# Mutational analysis of a minibinder designed against a mycobacterial amidase

The target was an amidase from Mycobacterium, or possibly one domain of it, with the sequence: MLRRCLAIVPAAGVLALAGCSQPRPVANTAAPTTEVSITAPAAPVRGNEVTIDGFAFQPASLTVTAGTTVTWTNRDEEPHTVAASDGSFHSPGMGTGATFTHTFAAAGTFDYVCSIHPMMRGTVVVTG

The site consisted mostly of loops, with a few strand residues, and combined hydrophobic and acidic side chains. The starting binder had 85 residues: QSVEELLKEIKEFMEKMAKSKDTESAVEKAEEMFDIMAEFIKSGKYSEIKDKEDRKMFGRNYDKVKKKLKKNGYSKYWSFEDFNQ

Predicted structure:
């Protein structure tokens, strides 16, 4: 049974079916943003990543340079958020395994909390 | 109040709630526990809880107490501003 990517006739124009070049597994997931699976050593070893684990942001204070994109990953069963105290960024609710990213364009100190669990606090220090 | 004392109080509270059939008494105790947890959060001492399992116990208990109060008509809202001053 020959299967072309005709299954992708999602109204991308019928002709796009002819452009469906490969019978790939369905990759409707976001791009490979999960490249950072939990690496064998401690998860928060990368300078631009924060893990949410055990109702805490790890590391609680992260220092990056201006222009850095920081990624938060929730490892808890409970949902969490990342909400800047100055309102400059606010994640949606993050279930287990969810990620949130924010790019810090300017130097400054950016305190944030989980809006669900106000005891959970973190800081990103951005240097010029 | 020390982190160890708070965690002990939470544990004892949960044992009492599990044994209690008196809904009014259980709700009153949940309100007391929520106030204790809120003052602890405002004090900034949450960061002193280094053990992951202790933080999970605190956070999960916070959720349970808040849910119980909300279910019984108590609507204490803890906004972001309440804890950031």
């Amino acid at each position: 049974m020959l299967r072309r990517c005709l299954a992708i006739v999602p109204a991308a124009g019928v002709l796009a079916l002819a452009g469906c070049s490969q019978p790939r597994p369905v990759a409707n997931t976001a791009a490979p943003t999960t490249e950072v699976s939990i690496t064998a050593p401690a998860a928060p070893v990368r300078g631009n990543e924060v893990t949410i684990d055990g109702f805490a942001f790890q590391p609680a204070s992260l220092t990056v340079t201006a222009g850095t994109t920081v990624t938060w990953t929730n490892r808890d069963e409970e949902p969490h958020t990342v909400a800047a105290s100055d309102g400059s960024f606010h994640s949606p609710g993050m279930g287990t395994g969810a990620t949130f990213t924010h790019t810090f364009a300017a130097a400054g100190t950016f305190d944030y909390v989980c809006s669900i669990h106000p005891m959970m606090r973190g800081t990103v220090v951005v240097t010029g | 109040q020390s982190v160890e004392e708070l965690l002990k109080e939470i544990k004892e509270f949960m044992e009492k709630m599990a044994k209690s059939k008196d809904t009014e008494s259980a709700v009153e105790k949940a309100e007391e526990m929520f106030d204790i947890m809120a003052e602890f959060i405002k004090s900034g001492k949450y960061s002193e809880i280094k053990d992951k399992e202790d933080r999970k116990m605190f956070g999960r208990n916070y959720d349970k107490v808040k849910k119980k109060l909300k279910k019984n008509g108590y609507s204490k809202y803890w906004s972001f501003e309440d804890f950031n001053q």

Binder helix 3 supplied most of the interface. Its Lys52, Arg55, Lys56 and Arg60 met the target's Asp53–Ala56 segment and acidic Glu77–Glu78 pair, while binder Ile41, Tyr46, Phe58 and Tyr62 gathered around target Met119. All structures were predicted, and every outcome was computed from their interfaces rather than measured. Each variant was compared with its parent, the best design up to that point.

(1) K52N, R60I and N84Y together lowered predicted affinity sharply. In the parent, binder Lys52 formed a salt bridge with target Asp53, Arg60 paired with target Glu77 and Glu78, and Asn84 in helix 4 hydrogen-bonded to target Arg121. The variant could not be placed reliably, so the cost of removing positive charges opposite these acidic residues could only be inferred.

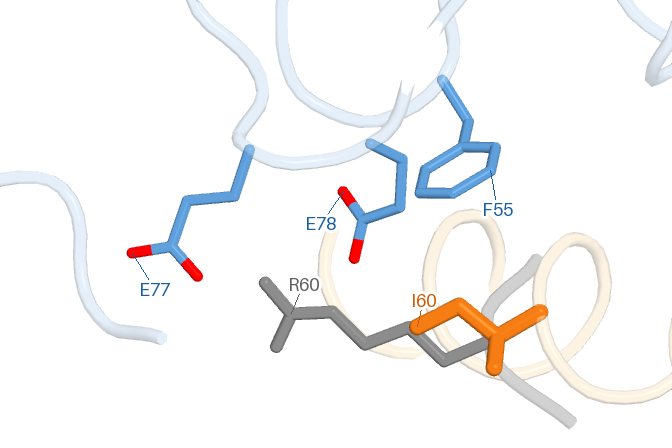
R60I is shown with the old side chain in gray, the new one in orange, and target Phe55, Glu77 and Glu78 in blue. Dashes in these pictures mark polar contacts in a single prediction; the text counts only contacts that most of the models share.

(2) With F58Y, R60Q and F80L, the variant ranked about level with the parent, which was retained. Tyr58 still lay against target Met119. Gln60 stayed on target Phe55 and replaced the salt bridges with a hydrogen bond to target Glu78. In helix 4, Leu80 kept target Val113 and exchanged Ser85 for Ser115 and Pro118. A neutral polar residue thus appeared tolerable at position 60, at least in this combination.

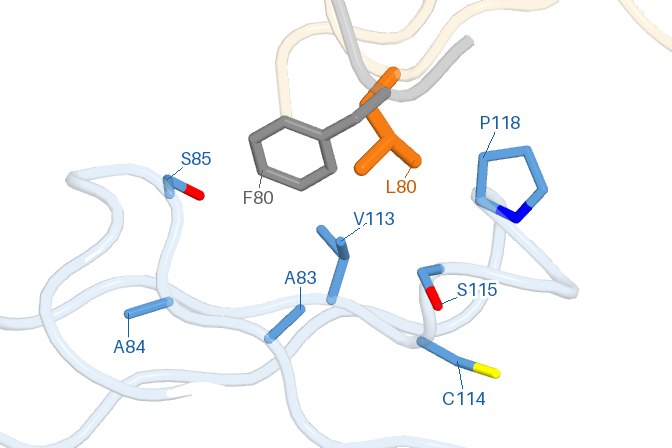
F80L is shown with target Ser85, Val113, Ser115 and Pro118.

(3) The variant carrying R55L, D63E and F80L ranked far lower. Arg55 had hydrogen-bonded to the backbone of target Gly54 and rested on Ala56, whereas leucine only grazed that segment, and binder Lys56 lost contact with target Phe55. Glu63 preserved the hydrogen bond to target His117, and Leu80 met target Ser115 and Pro118. Because F80L had been tolerated in variant 2, R55L was a plausible cause, although D63E could not be excluded.

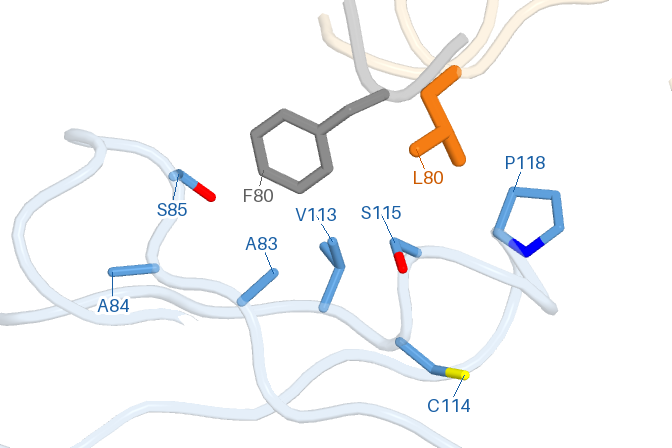
F80L is drawn near target Ala83–Ser85, Val113–Ser115 and Pro118.

(4) F58Y, R60P and F83E made binding much less likely, by the model. No dependable binding geometry emerged. Proline removed the side chain that had paired with target Glu77 and Glu78 and, lacking a backbone NH, may have distorted helix 3. Glu83 put a charge where phenylalanine had covered target Pro118. F58Y, tolerated earlier, was the least suspect.

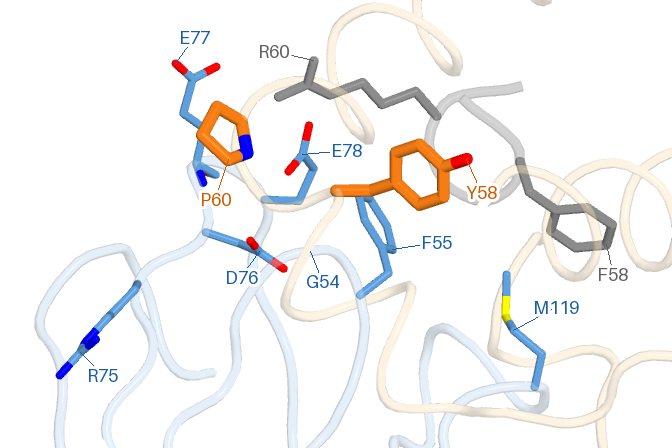
R60P and F58Y are superimposed on the parent's pose, with target Phe55, Glu77, Glu78 and Met119.

(5) Predicted affinity fell steeply with K56R, F58K and F83W. Arg56 kept the lysine's contacts with target Gly54 and Phe55 and added salt bridges to target Asp53 and Asp76. However, Lys58 no longer held target Met119, and Trp83 lost target Pro118. The new ion pairs apparently could not offset the loss of aromatic packing on these nonpolar residues.

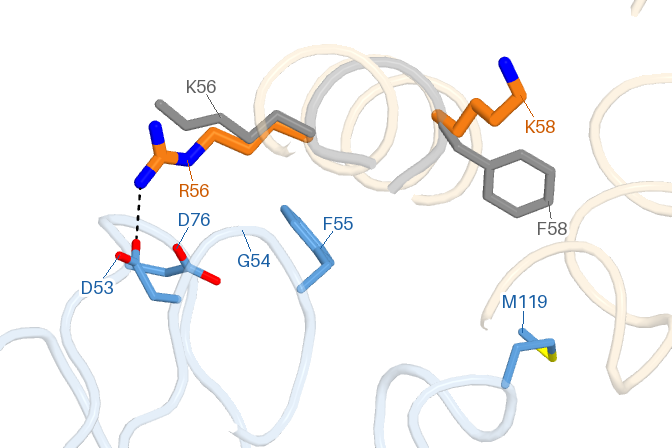
K56R and F58K are shown with target Asp53, Gly54, Phe55, Asp76 and Met119.

(6) Combining I41N, R55P and G59N gave a much lower rank. In the parent, Ile41 of helix 2 touched target Met119, Arg55 bonded to the target backbone, and Gly59 lay just within reach of target Phe55 and Met119. The variant's placement was uncertain. Added polarity beside the methionine, a proline in helix 3 or crowding at position 59 could each have contributed.

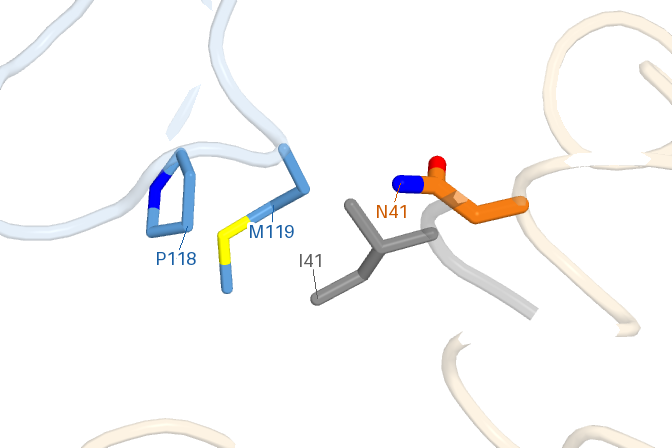
I41N is overlaid on the parent's pose beside target Pro118 and Met119.

(7) R55E, K56R and F80A caused a large fall in predicted affinity, and the model settled on no reliable complex. A glutamate side chain cannot donate the hydrogen bond that Arg55 gave to target Gly54, and it may have been repelled by target Asp53. Arg56 conserved the charge, while Ala80 removed the ring that had met target Ser85 and Val113. These effects were not separable.

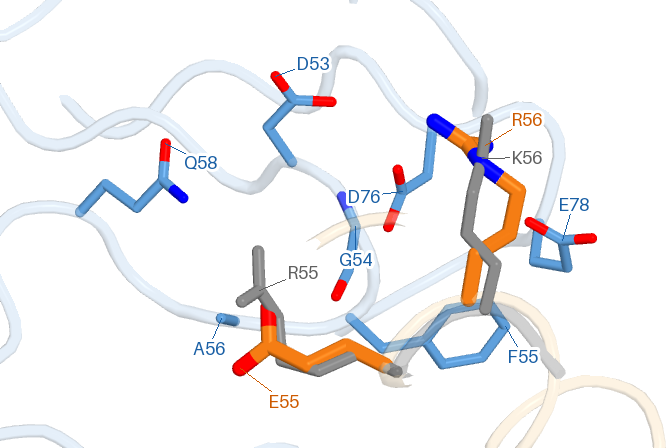
R55E and K56R are placed on the parent's pose, with target Asp53–Ala56, Asp76 and Glu78.

(8) The Y46H, R60F and D63T variant was far less likely to bind, according to the model. Tyr46, in a binder loop, had hydrogen-bonded to the backbone of target Phe55; histidine bonded to that of Met119 instead and leaned on target Arg121. Phe60 lost the salt bridges, and Thr63 scarcely reached target His117, the aspartate's former partner. Helix 3 had thus lost much of its polar anchoring, which probably contributed.

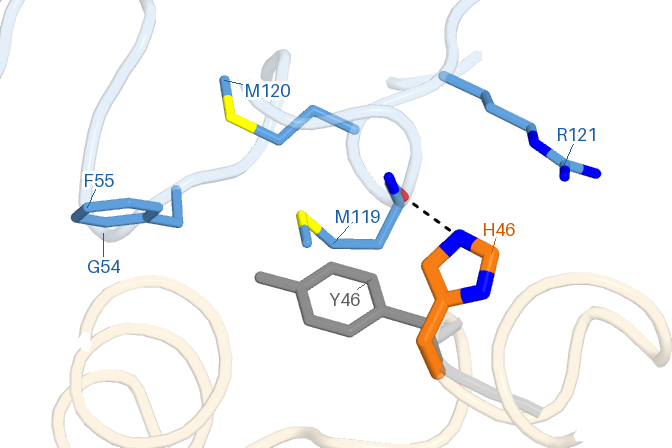
Y46H is shown with target Gly54, Phe55, Met119, Met120 and Arg121.

(9) With E12L, K29L and S79N, predicted affinity rose, and this variant became the parent. The positions lay in helices 1, 2 and 4, respectively, and none touched the target consistently before or after mutation. Their contacts therefore did not explain the gain. Leucine favors helices and might have stabilized the binder's fold, but no mutation was tested alone.

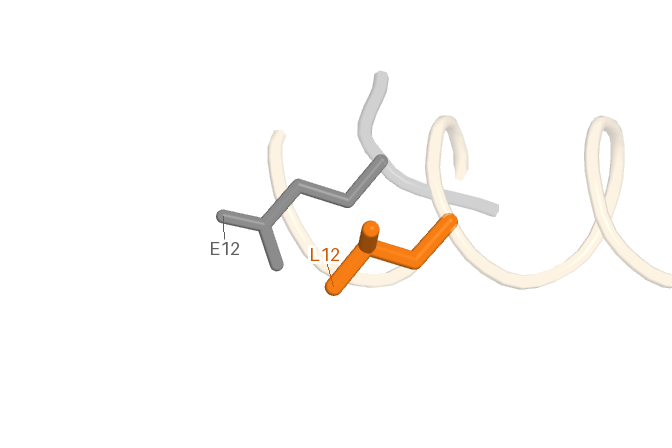
E12L is shown, with no target residue near enough to be drawn.

(10) R55E, K66R and F83Y ranked far below the new parent. Glu55 lost the hydrogen bond to target Gly54. In helix 3, Lys66 had bonded to the backbone of target Ile116, whereas arginine merely rested against that residue, and Tyr83 left target Pro118. The binder shifted, breaking the Tyr46 hydrogen bond to target Phe55 and the Lys52 salt bridge to target Asp53. As in variant 7, an acid at position 55 seemed poorly suited to this segment.

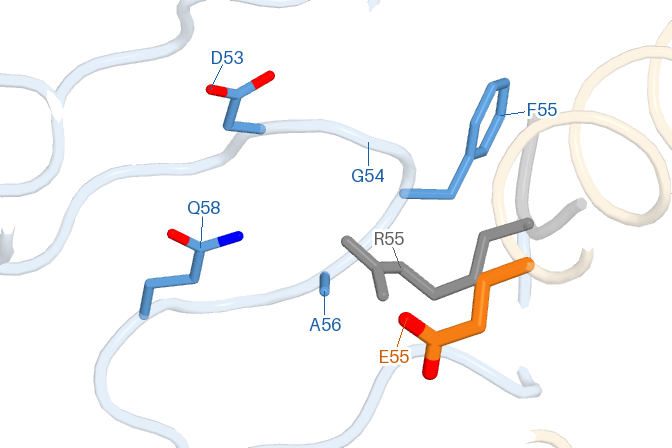
R55E is shown with target Asp53–Ala56 and Gln58.

(11) S25E, F80T and D82L ranked higher and were carried forward as the next parent. Position 25 in helix 2 and positions 80 and 82 in helix 4 made no lasting target contact in either design; Phe80 had already lost its starting contacts. Elsewhere, binder Lys66 released target Ile116 and binder Phe83 released target Pro118, suggesting that these interactions were dispensable. The interface offered no explanation for the improvement.

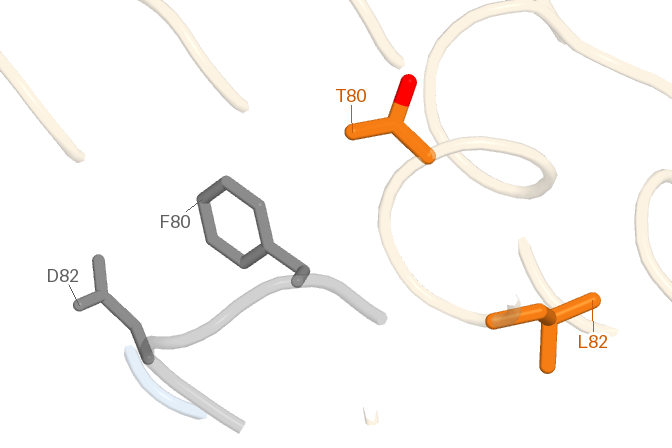
F80T and D82L are shown with the old binder superimposed on the new pose and no target residue within drawing range.

(12) Predicted affinity dropped markedly with Y46F, R55M and R60Q. Phe46 still touched target Met119 but, without the hydroxyl, made no hydrogen bond to target Phe55. Met55 only brushed target Gly54–Ala56. Gln60 again exchanged the salt bridges for a hydrogen bond to target Glu78. Since variant 2 had tolerated that exchange, the lost bonds to the target backbone were the likelier cause.

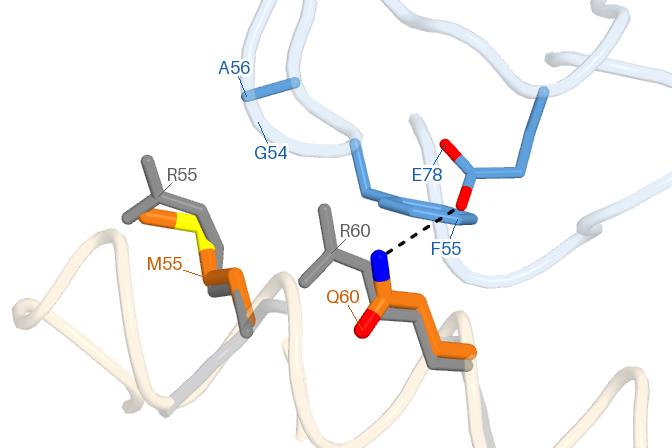
R60Q and R55M are shown with target Gly54, Phe55, Ala56 and Glu78, the old binder being overlaid on the new pose.

(13) The model rated the I41E, R60N and Y62L variant much less likely to bind. Glu41 stayed on target Met119 and gained a salt bridge to target Arg121. Asn60, shorter than arginine or glutamine, hardly reached target Phe55 and Glu78, and Leu62 kept target Met119 but lost Pro118. Reach at position 60 and a broad ring at 62 may have mattered more than the added ion pair.

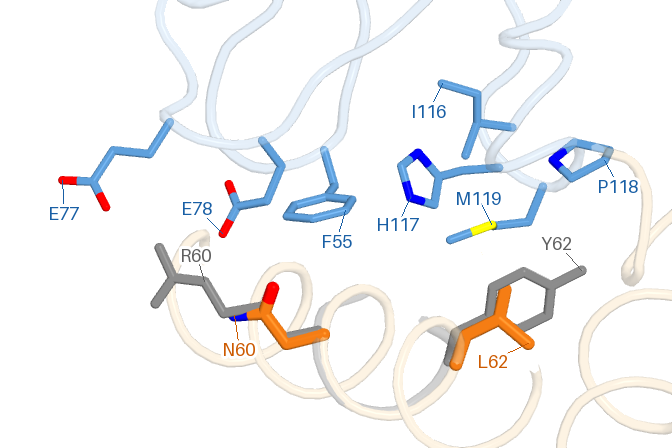
R60N and Y62L are shown with target Phe55, Glu77, Glu78, Pro118 and Met119.

(14) R55N, F58N and R60A lowered the rank greatly, and no trustworthy complex was obtained. All three shortened side chains on helix 3. The parent's residues had engaged target Gly54, Met119 and the Glu77–Glu78 pair, respectively, so the variant presumably lost support across the site.

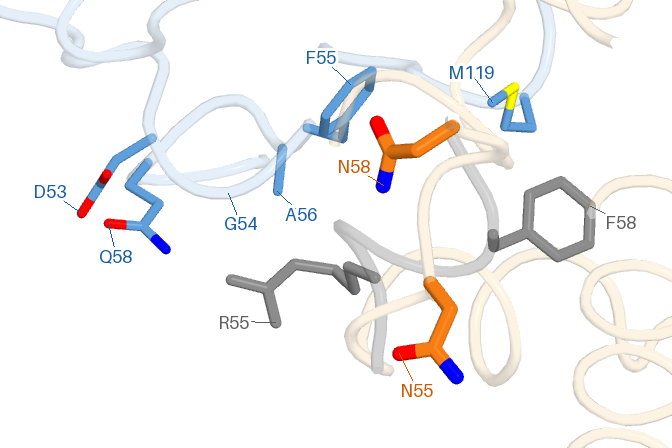
R55N and F58N are superimposed on the parent's pose, with target Asp53–Ala56 and Met119.

(15) A large fall in predicted affinity followed R55A, K56L and R60H. Leu56 kept contact with target Phe55 and added Gly54, while His60 hydrogen-bonded to target Glu78 in place of the salt bridges. Ala55 lost both the bond to target Gly54 and the contact with Ala56. That loss, the reduced positive charge facing an acidic surface, or both could have been responsible.

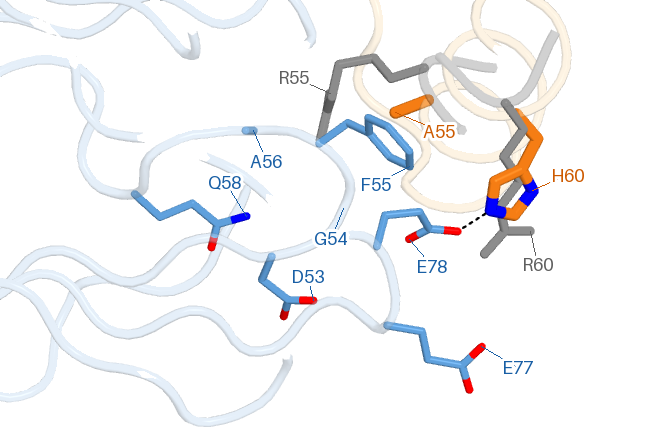
R60H and R55A are shown with target Asp53–Ala56, Glu77 and Glu78.

(16) With R55Q, K56E and R60L, modelled binding became far less likely. The binder could not be positioned with confidence. Basic residues that had lain along target Gly54–Ala56 and the glutamate pair were replaced by neutral or acidic ones, making poorer charge complementarity a reasonable inference.

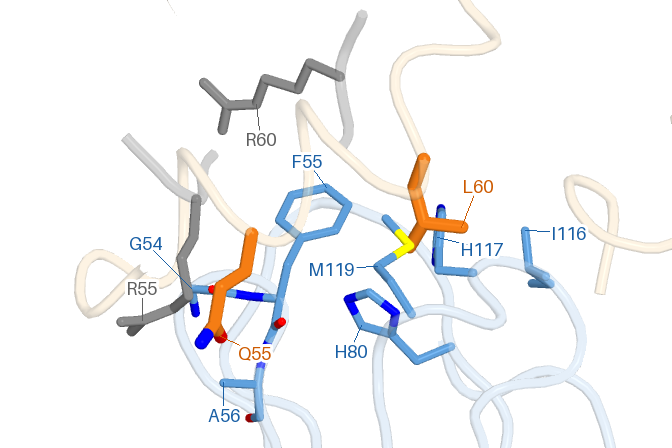
R55Q and R60L are overlaid on the parent's pose, with target Gly54–Ala56, His117 and Met119.

(17) The Y46F, Y62W and F83L variant ranked lower. Phe46 again kept target Met119 but lost the hydrogen bond to target Phe55. Trp62 covered target Pro118 and Met119 as tyrosine had, and position 83 remained without stable target contact. The missing hydroxyl at position 46 was the most evident explanation, though it was not isolated. The decline was smaller than in variant 12, where Arg55 and Arg60 had also been replaced.

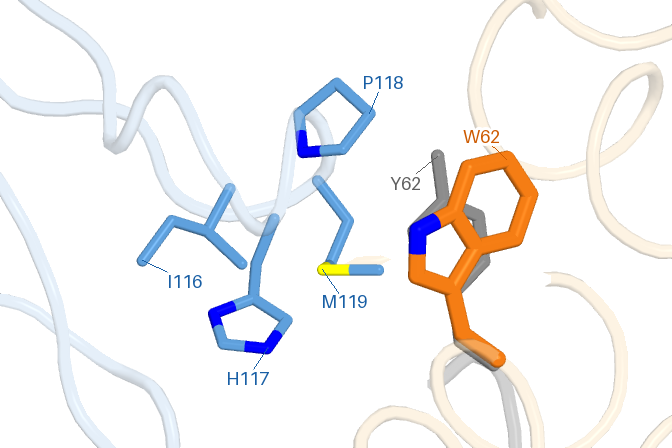
Y62W is shown with target Ile116, His117, Pro118 and Met119.

The best design was variant 11, which carried E12L, S25E, K29L, S79N, F80T and D82L. It ranked far higher than the starting binder, and its interface was predicted with confidence. Its sequence was: QSVEELLKEIKLFMEKMAKSKDTEEAVELAEEMFDIMAEFIKSGKYSEIKDKEDRKMFGRNYDKVKKKLKKNGYSKYWNTELFNQ

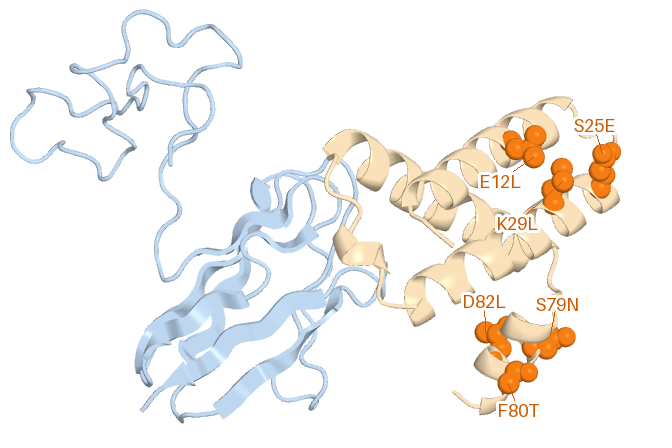
The final complex is shown with the target in pale blue, the binder in pale orange, and side chains differing from the start as orange spheres.

The predictions favored a binder that surrounded target Met119 with hydrophobic side chains: isoleucine at 41, phenylalanine or possibly tyrosine at 58, and tyrosines at 46 and 62, the latter also covering target Pro118. They also favored hydrogen bonds from binder Tyr46 and Arg55 to the target backbone at Phe55 and Gly54, and from binder Asp63 to target His117. Every replacement of Arg55 accompanied a large fall in predicted affinity, although always alongside other mutations. Toward the acidic residues, the preferred binder kept lysines at 52 and 56 and a long polar side chain at 60, where glutamine was tolerated once in place of arginine.

The predictions disfavored combinations with proline in helix 3, acids at 55 or 56, short or nonpolar residues at 60, or nonaromatic polar residues at 41 or 58. Extra salt bridges did not rescue variants that lost existing contacts. The gains came from mutations at positions without steady target contact, which left the central interface in place.